Designing a minibinder against the Stage 0 sporulation protein A homolog

Our target was a bacterial Stage 0 sporulation protein A homolog, with this sequence: MSTKTILIADDNEEIVDLIIPHLVKDGFMPIIANDGEKAIELFEKEIPNLILLDIMMPKLDGLAVCKYIRAKSDVPIIMITAKSSDEDMIMGIDIGADDYIIKPFSPKQVLAKIKALLRRLDISLKDDKIIKIDNLEINMDEYKVKLDTKEIIFTKKEVEILFTLASNPSKVQSREMLLNELWGYEYFGDTRNVDTHIKRIRAKLGLTEDNDYLWDIKTVWGVGYKFEVES

The minibinder started with this sequence: SELERLIAEAEALLKEALATVNRQLEIHGMDHERYQGVKNYIEKADAETKEIKARGTENEKESLKILRRIIKALKFYIENP

A model of the two together, with the target as the first chain:
């Protein structure tokens, strides 16, 4: 029975102290970094199950920390930002975060996002945990993706999205449907979070206009996304 | 020593926090989700503090400072529903 550890990297003690009791109440173990250098130290030492990461921190800012950690790990990262302009920058930079929170926030909102990202760790999916389509293999038990037998590093959320799409070929999955299915019905973010993840998935899979694969991820304008397989 | 002081402060704070959470459980029910998880953490923290006290190792001062901060936040949370 392993207690899940949440690293909170934020130099604002009032925000950290507000979040801590809600984490503890739900059985999480908080660990705390008050600057970017400490955040990296604790990430390497404690190997947390999820990271809450504020953008504005002393020494190393949260964007630099996120980039560093993502180069080494698929651990879930939720960015905390002060303004919607920071949100747009995060979404446009593709730094590898799994979600974000805009200040001011409620502790319940934070906990809901944490639980949504960790849900797959606590739930064993039945049947058909492996999808193989042409040169693509998706393994939900291991959260691994292989292309031409070579493993490609995906985050947990990226694997979940790809698996959801590939499980229902040619079915159009709306942004709201994907958001509700994978982040939960009480998710307070917007549907653009789905778009950011699809962009990252496409980039990792090398999907271009001249895609030679027998499958593709298609945008259905105004609706959402679908996984398409050639016959 | 500073270690001995930090241990004593942690023990006092844990005693207060445990008493407070037990009082809330008596008022709201022994299985109340808000308080039972906090109690479990406080009990684990108390056991860890006793182990630190038995070891007397200087390099655990930072861990005690972090622990005290967490317990203070929990106590405030218990007292201000």
């Amino acid at each position: 029975m392993s207690t899940k550890t949440i690293l909170i990297a934020d130099d604002n003690e009032e925000i950290v102290d507000l979040i801590i009791p809600h984490l503890v109440k739900d059985g999480f173990m908080p660990i705390i970094a008050n600057d970017g250098e400490k955040a990296i130290e604790l990430f390497e030492k404690e190997i947390p199950n999820l990271i809450l990461l504020d953008i504005m921190m002393p020494k190393l800012d949260g964007l630099a920390v996120c980039k560093y950690i993502r180069a080494k790990s698929d651990v879930p990262i939720i960015m905390i930002t002060a303004k919607s302009s920071d949100e747009d920058m995060i979404m446009g930079i593709d730094i590898g975060a799994d979600d974000y929170i805009i200040k001011p926030f409620s502790p319940k909102q934070v906990l809901a996002k944490i639980k949504a990202l960790l849900r797959r760790l606590d739930i064993s999916l039945k049947d058909d945990k492996i999808i193989k389509i042409d040169n693509l293999e998706i393994n939900m038990d291991e959260y691994k993706v292989k292309l031409d037998t070579k493993e490609i590093i995906f985050t947990k959320k990226e694997v979940e999205i790809l698996f959801t799409l590939a499980s229902n070929p040619s079915k159009v999955q709306s942004r709201e449907m994907l958001l509700n299915e994978l982040w939960g019905y009480e998710y307070f973010g917007d549907t653009r979070n789905v778009d950011t993840h699809i962009k990252r998935i496409r980039a990792k899979l090398g999907l271009t206009e001249d895609n030679d694969y027998l499958w593709d991820i298609k945008t259905v304008w105004g609706v959402g996304y679908k996984f398409e397989v050639e016959s | 020593s500073e270690l001995e002081r930090l241990i004593a402060e942690a023990e006092a704070l844990l005693k207060e926090a445990l008493a407070t959470v037990n009082r809330q459980l008596e008022i709201h029910g022994m299985d109340h989700e808000r308080y039972q998880g906090v109690k479990n953490y406080i009990e684990k923290a108390d056991a860890e503090t006793k182990e630190i006290k038995a070891r007397g190792t200087e390099n655990e001062k930072e861990s005690l400072k972090i622990l005290r901060r967490i317990i203070k936040a929990l106590k405030f949370y218990i007292e201000n529903p």

All structures and binding effects here are model predictions, not experimental findings.

We began with R34W/K44T, a pair of substitutions in the binder's second helix. The prediction marked the pair as strongly affinity-reducing against our baseline, the starting design. Binder Arg34 had only grazed target Lys25, and binder Lys44 had only grazed target Thr3. With a bulky tryptophan and a short threonine in their places, the binder could no longer be positioned reliably on the target. Such light contacts do not explain so large a loss, and neither substitution was tested alone. Both were dropped.

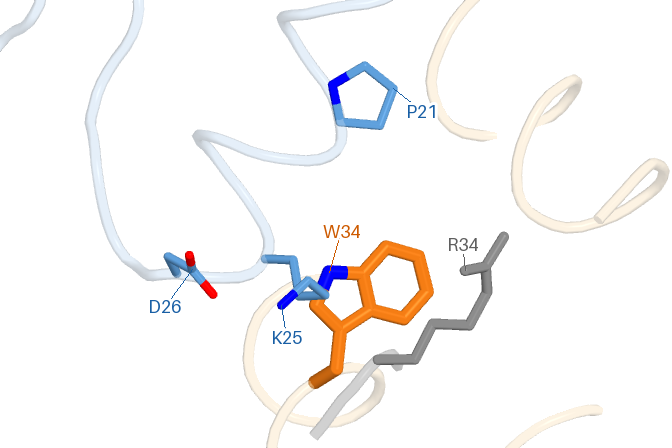
R34W laid onto the baseline pose, with the old side chain in gray, the new one in orange, and target Pro21, Lys25 and Asp26 in blue. Throughout, dashed lines are the polar contacts of just the one model drawn; the description keeps to bonds found in a majority of the models.

Next came L74K, in the binder's third helix, which was modelled as probably a much worse binder than the baseline. Leu74 had rested against target Pro21 and Val24, a small nonpolar patch on a helix. With lysine there, no dependable binding arrangement emerged. A reasonable inference is that the patch offered nothing to compensate for pulling a charged group away from water. The leucine stayed.

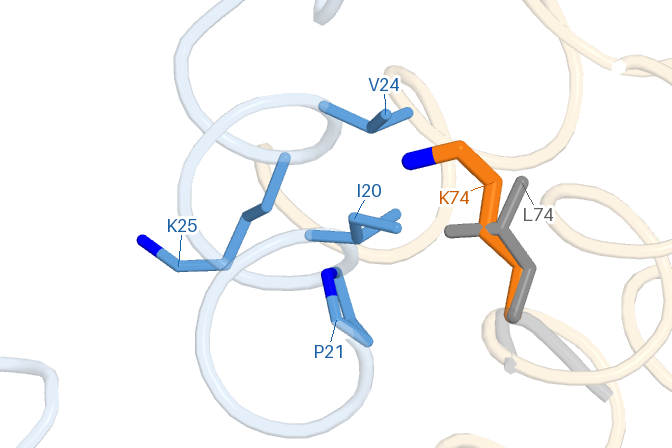
L74K laid onto the baseline pose, beside target Ile20, Pro21, Val24 and Lys25.

Then came H32N, in a binder loop. Set against the baseline, this variant was predicted to bind more weakly. His32 had made no consistent contact with the target, yet the placement of the asparagine variant was uncertain. The histidine may have helped shape its own loop, but the interface contacts gave no explanation. His32 was kept.

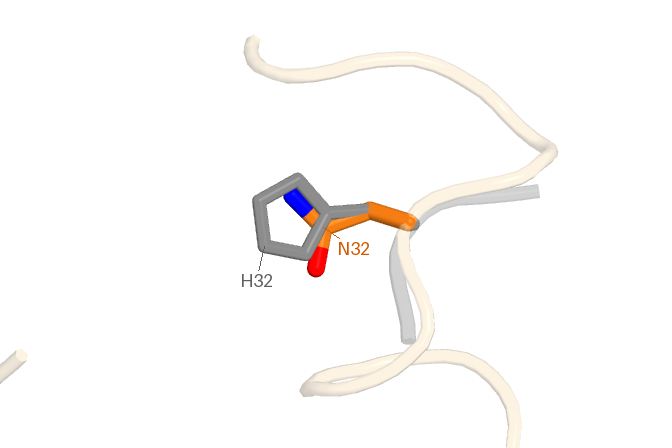
H32N laid onto the baseline pose, with no target residue near enough to draw.

Back in the third helix, R69P/A73K was computed to reduce affinity sharply. Binder Arg69 had lain along target Glu13 and Val16 and formed a salt bridge with target Asp17, while binder Ala73 sat against that same aspartate. The variant had no well-defined position on the target. Proline cannot make the salt bridge and tends to disrupt a helix, and lysine needs far more room than alanine. Either could have done the damage, and neither was carried forward.

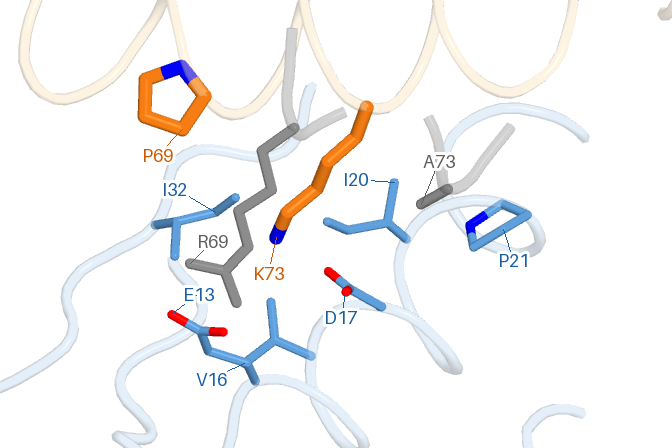
R69P/A73K laid onto the baseline pose, near target residues including Glu13, Val16, Asp17 and Ile20.

For Y41Q, in the second helix, the prediction was that we probably had a far worse binder. Tyr41 had leaned on target Val24 and Met29, both hydrophobic, and with glutamine the complex could not be modelled with confidence. Glutamine can still form hydrogen bonds, but it has no broad ring to lay against nonpolar side chains. That suggests the ring was what mattered here, and the baseline kept its tyrosine.

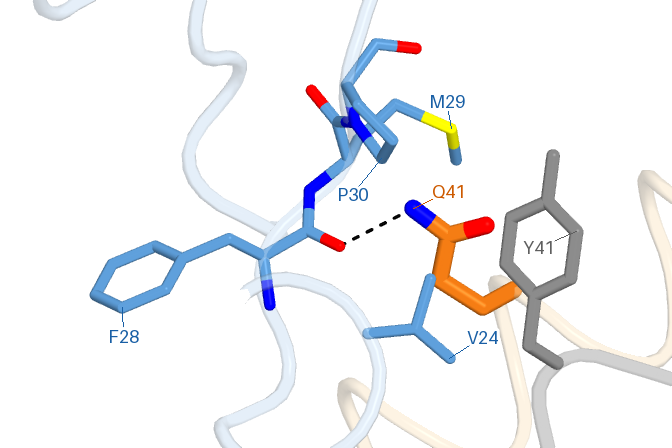
Y41Q with target Val24, Phe28, Met29 and Pro30.

So what about Y77N, near the end of the third helix? This variant was expected to bind more weakly than the baseline. Binder Tyr77 had made contact with target Pro21, and aromatic rings often sit well against proline. The small, polar asparagine probably could not supply that surface, and no reliable pose was found for it. The loss was milder than with Y41Q, but the substitution was still set aside.

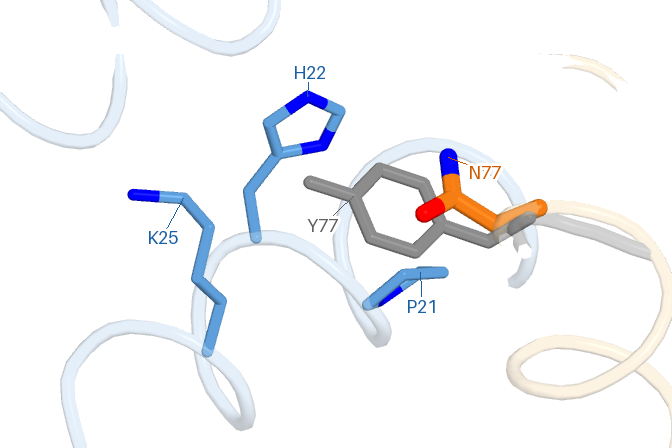
Y77N laid onto the baseline pose, beside target Pro21, His22 and Lys25.

The next design, R69Y/L74D, came out of the computation as strongly affinity-reducing. It removed the binder arginine that paired with target Asp17, together with the leucine that covered target Pro21 and Val24. The resulting complex was too uncertain to read new contacts from. Presumably the lost salt bridge, a carboxylate facing a nonpolar patch, or both were responsible. The baseline did not change.

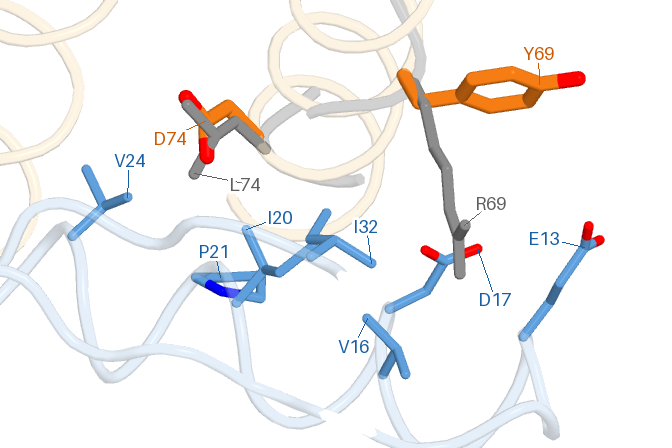
R69Y/L74D laid onto the baseline pose, near target residues including Glu13, Asp17, Pro21 and Val24.

A73K/L74Y changed two neighbours in the third helix, and by prediction it was probably a much poorer binder. The baseline had its alanine against target Asp17 and its leucine against target Pro21 and Val24. You might expect a lysine to pair with that aspartate, but no trustworthy arrangement appeared. Both new side chains were larger, so crowding is plausible, although we cannot divide the blame between them. Both were discarded.

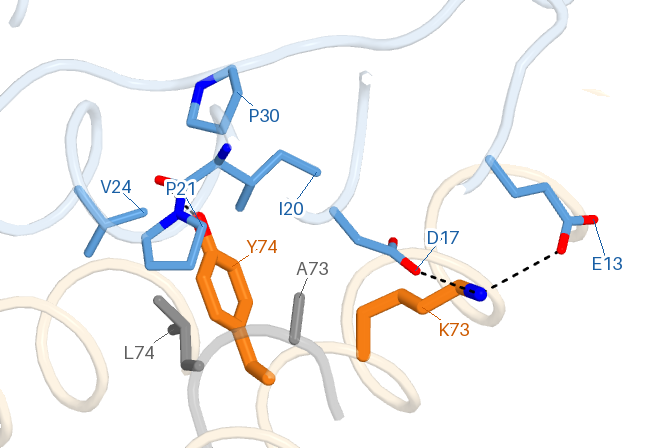
A73K/L74Y with target residues including Asp17, Ile20, Pro21 and Val24.

Now take L74W on its own. Compared with the baseline, it was predicted to bind far more weakly. The leucine's fit against target Pro21 and Val24 gave way to an ill-defined complex, even though tryptophan is also hydrophobic. Since lysine alone had also fared badly, as had aspartate and tyrosine in pairs, the position seemed to need leucine's size and shape as well as its nonpolar character. The starting design remained the baseline.

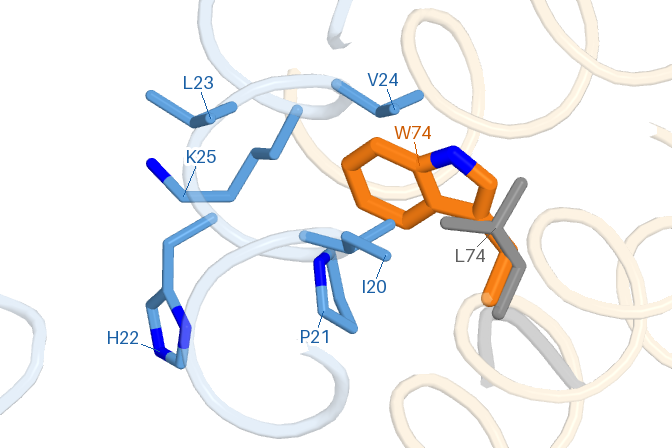
L74W laid onto the baseline pose, beside target Ile20 through Lys25.

N40D/I66T put one substitution in the second helix and one in the third, and the prediction marked it as affinity-enhancing. Binder position 40 had no consistent target contact as either asparagine or aspartate. Binder Ile66 had none either, while the new Thr66 just brushed target Ile32. Elsewhere, binder Ile70 gained a contact with target Pro30, and binder Ala73 gained one with target Ile20. The third helix may have settled more closely onto the target's nonpolar surface, though we cannot credit either substitution alone. Both went into the new baseline.

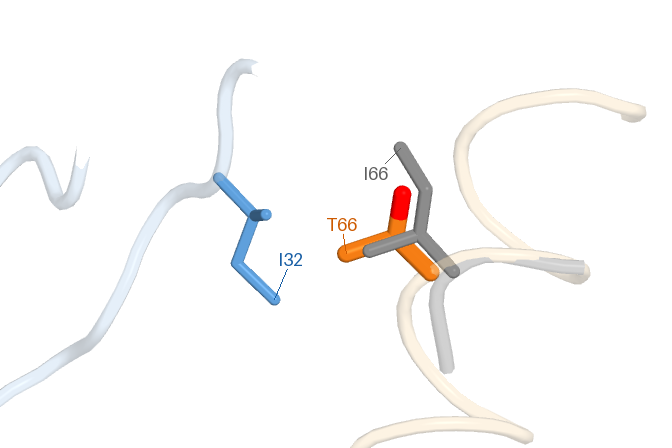
I66T with target Ile32.

On that background came N59G, in the loop between the binder's second and third helices. It was modelled as probably a far better binder. Neither the asparagine nor the glycine held any steady contact with the target, but the binder as a whole adopted a different pose. Glycine allows backbone angles that most residues find difficult, so it may have let the helices rearrange. That is only a guess, since local contacts did not explain the gain.

N59G joined N40D/I66T in the baseline, and the new pose changed several partnerships. Binder Arg69 kept its salt bridge to target Asp17 but now lay against target Ile20. Binder Ala73 sat on target Val24, binder Phe76 met target Pro21, His22 and Lys25, and binder Asp40 formed a hydrogen bond with target Thr3.

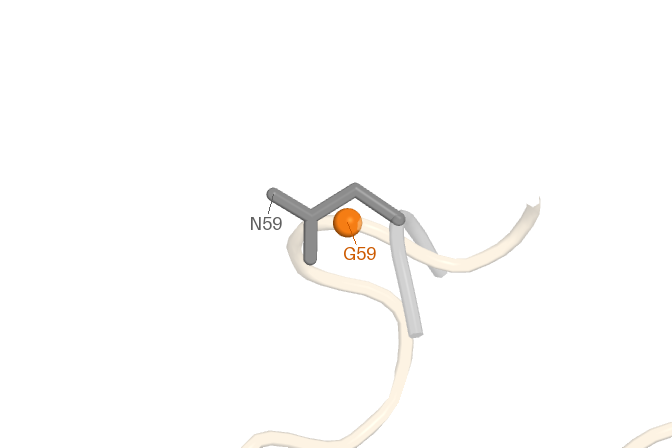
N59G with the previous binder laid onto the new pose, and no target residue near enough to draw.

So how did R69Y/A73Y, in the third helix, compare with this baseline? It was computed to bind much more weakly. Where the arginine had engaged target Asp17 and Ile20, and the alanine had fitted against target Val24, there was now no convincing pose. Tyrosine cannot replace the arginine's charge, and a ring in place of a methyl group may have held the helix off the target. Every design that altered either binder position had lost heavily, though always with two substitutions at once. Arg69 and Ala73 stayed.

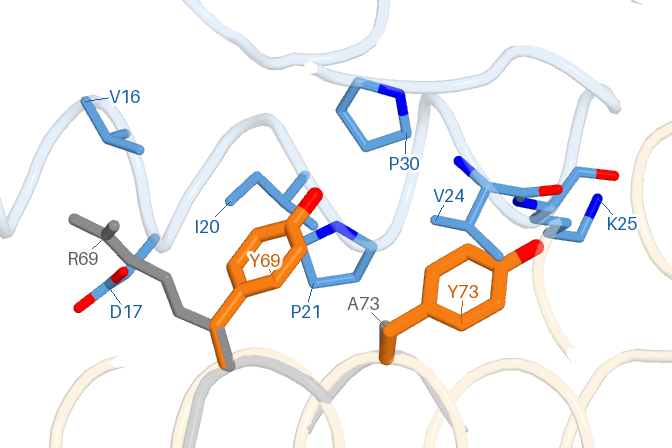
R69Y/A73Y laid onto the baseline pose, near target residues including Asp17, Ile20, Pro21 and Val24.

G37N/F76N placed an asparagine in each of the second and third helices, and its predicted effect was a large drop in affinity. Binder Gly37 had only skimmed target Thr3 and Gly27, whereas Asn37 pressed against both, hydrogen bonding to Thr3 and to the backbone of Gly27. Binder Phe76 had spanned target Pro21, His22 and Lys25, whereas Asn76 reached only Pro21, touching it and hydrogen bonding to its backbone. The backbone of binder Asn80 also gained a hydrogen bond to target Lys25, and the positive charge of binder Arg34 no longer sat close to that lysine. Binder Asp40, however, lost its packing against target Thr3.

Notice that several of those changes sound helpful. New hydrogen bonds largely replace bonds to water, though, and they may not have made up for the lost aromatic surface. Asn37 could also have done harm of its own. Neither substitution was kept.

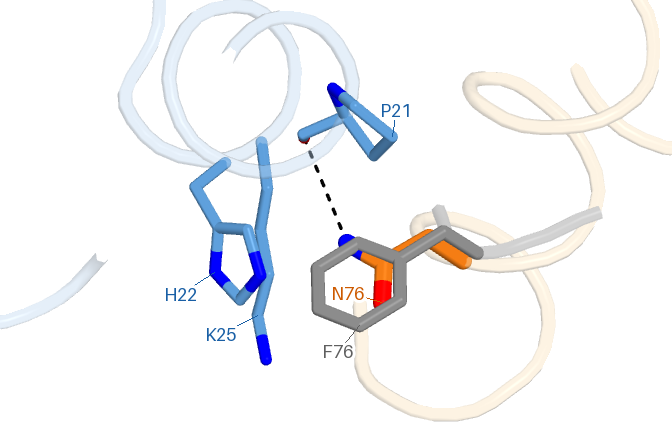
F76N with target Pro21, His22 and Lys25.

V38S, in the second helix, was probably a much worse binder according to the prediction. Val38 had made only glancing contact with target Val24, Lys25 and Gly27. The serine made no lasting contact, and the binder shifted to another pose. Perhaps the valine's nonpolar bulk had helped hold the helix in place, since its light contacts hardly account for the size of the loss. The valine was retained.

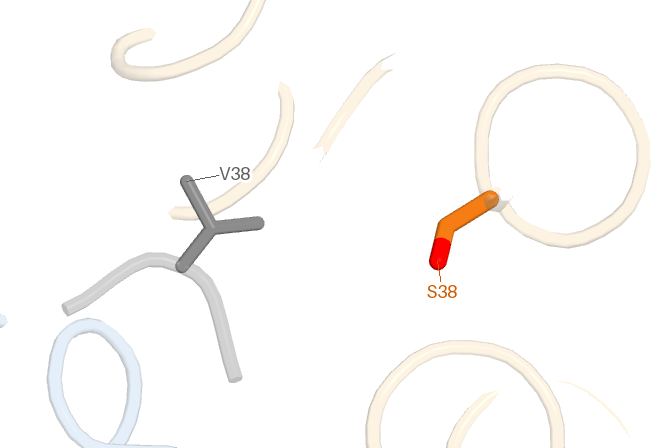
V38S with the baseline binder laid onto the new pose, and no target residue near enough to draw.

Then there was D40T, also in the second helix. This variant and the baseline were predicted to bind about equally well. Binder Asp40 had touched target Thr3 and hydrogen bonded to it. Threonine did both and also reached target Met29, with no clear benefit. The negative charge therefore seemed dispensable in this pose, where another short polar side chain could do the same job. The baseline kept Asp40.

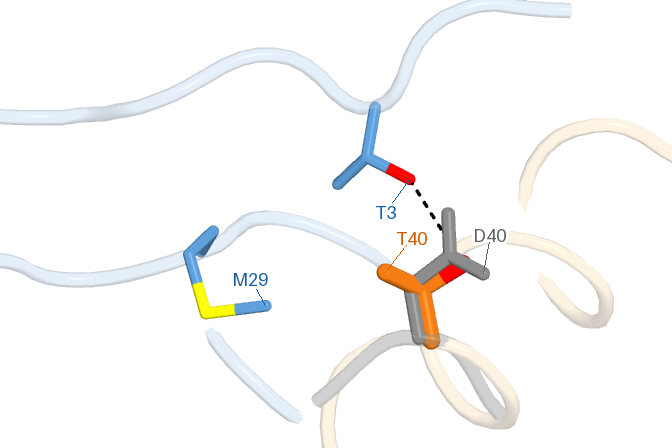
D40T with target Thr3 and Met29.

The best design overall thus carried N40D/N59G/I66T. It was predicted to bind far better than the start, and its interface was modelled with confidence.

Its sequence was: SELERLIAEAEALLKEALATVNRQLEIHGMDHERYQGVKDYIEKADAETKEIKARGTEGEKESLKTLRRIIKALKFYIENP

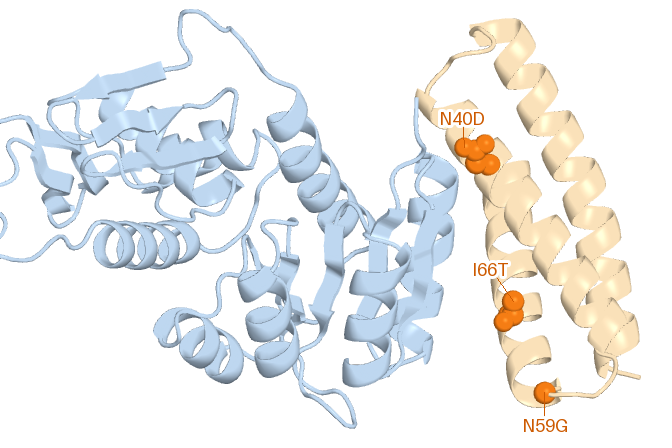
The whole final complex, with the target in pale blue, the binder in pale orange, and the side chains of N40D/N59G/I66T as orange spheres.

So what does this target want from a binder? The predictions favored nonpolar cover for its surface around Pro21, Val24 and Met29. In the best design, the aromatic binder Tyr41 lay against target Val24, Met29 and Pro30, and binder Phe76 against target Pro21, His22 and Lys25, while the small binder Ala73 fitted against target Val24. Complementary charges surrounded that centre, with binder Arg69 paired to target Asp17, binder Lys65 to target Glu13, and binder Glu33 to target Lys4, although the latter two pairs were never tested by substitution. At binder position 40, either aspartate or threonine served as a hydrogen-bonding partner for target Thr3.

The predictions also favored glycine at binder position 59, valine at 38 and histidine at 32, despite their having little or no target contact. Binder Leu74 and Tyr77 mattered in the starting pose and seem prudent to keep, though they were not among the main contacts of the final one. What the predictions argued against was trading the interface rings for polar amides and putting charge or extra bulk at binder position 74. On the weaker evidence of paired substitutions, they also argued against giving up binder Arg69 or enlarging binder Ala73.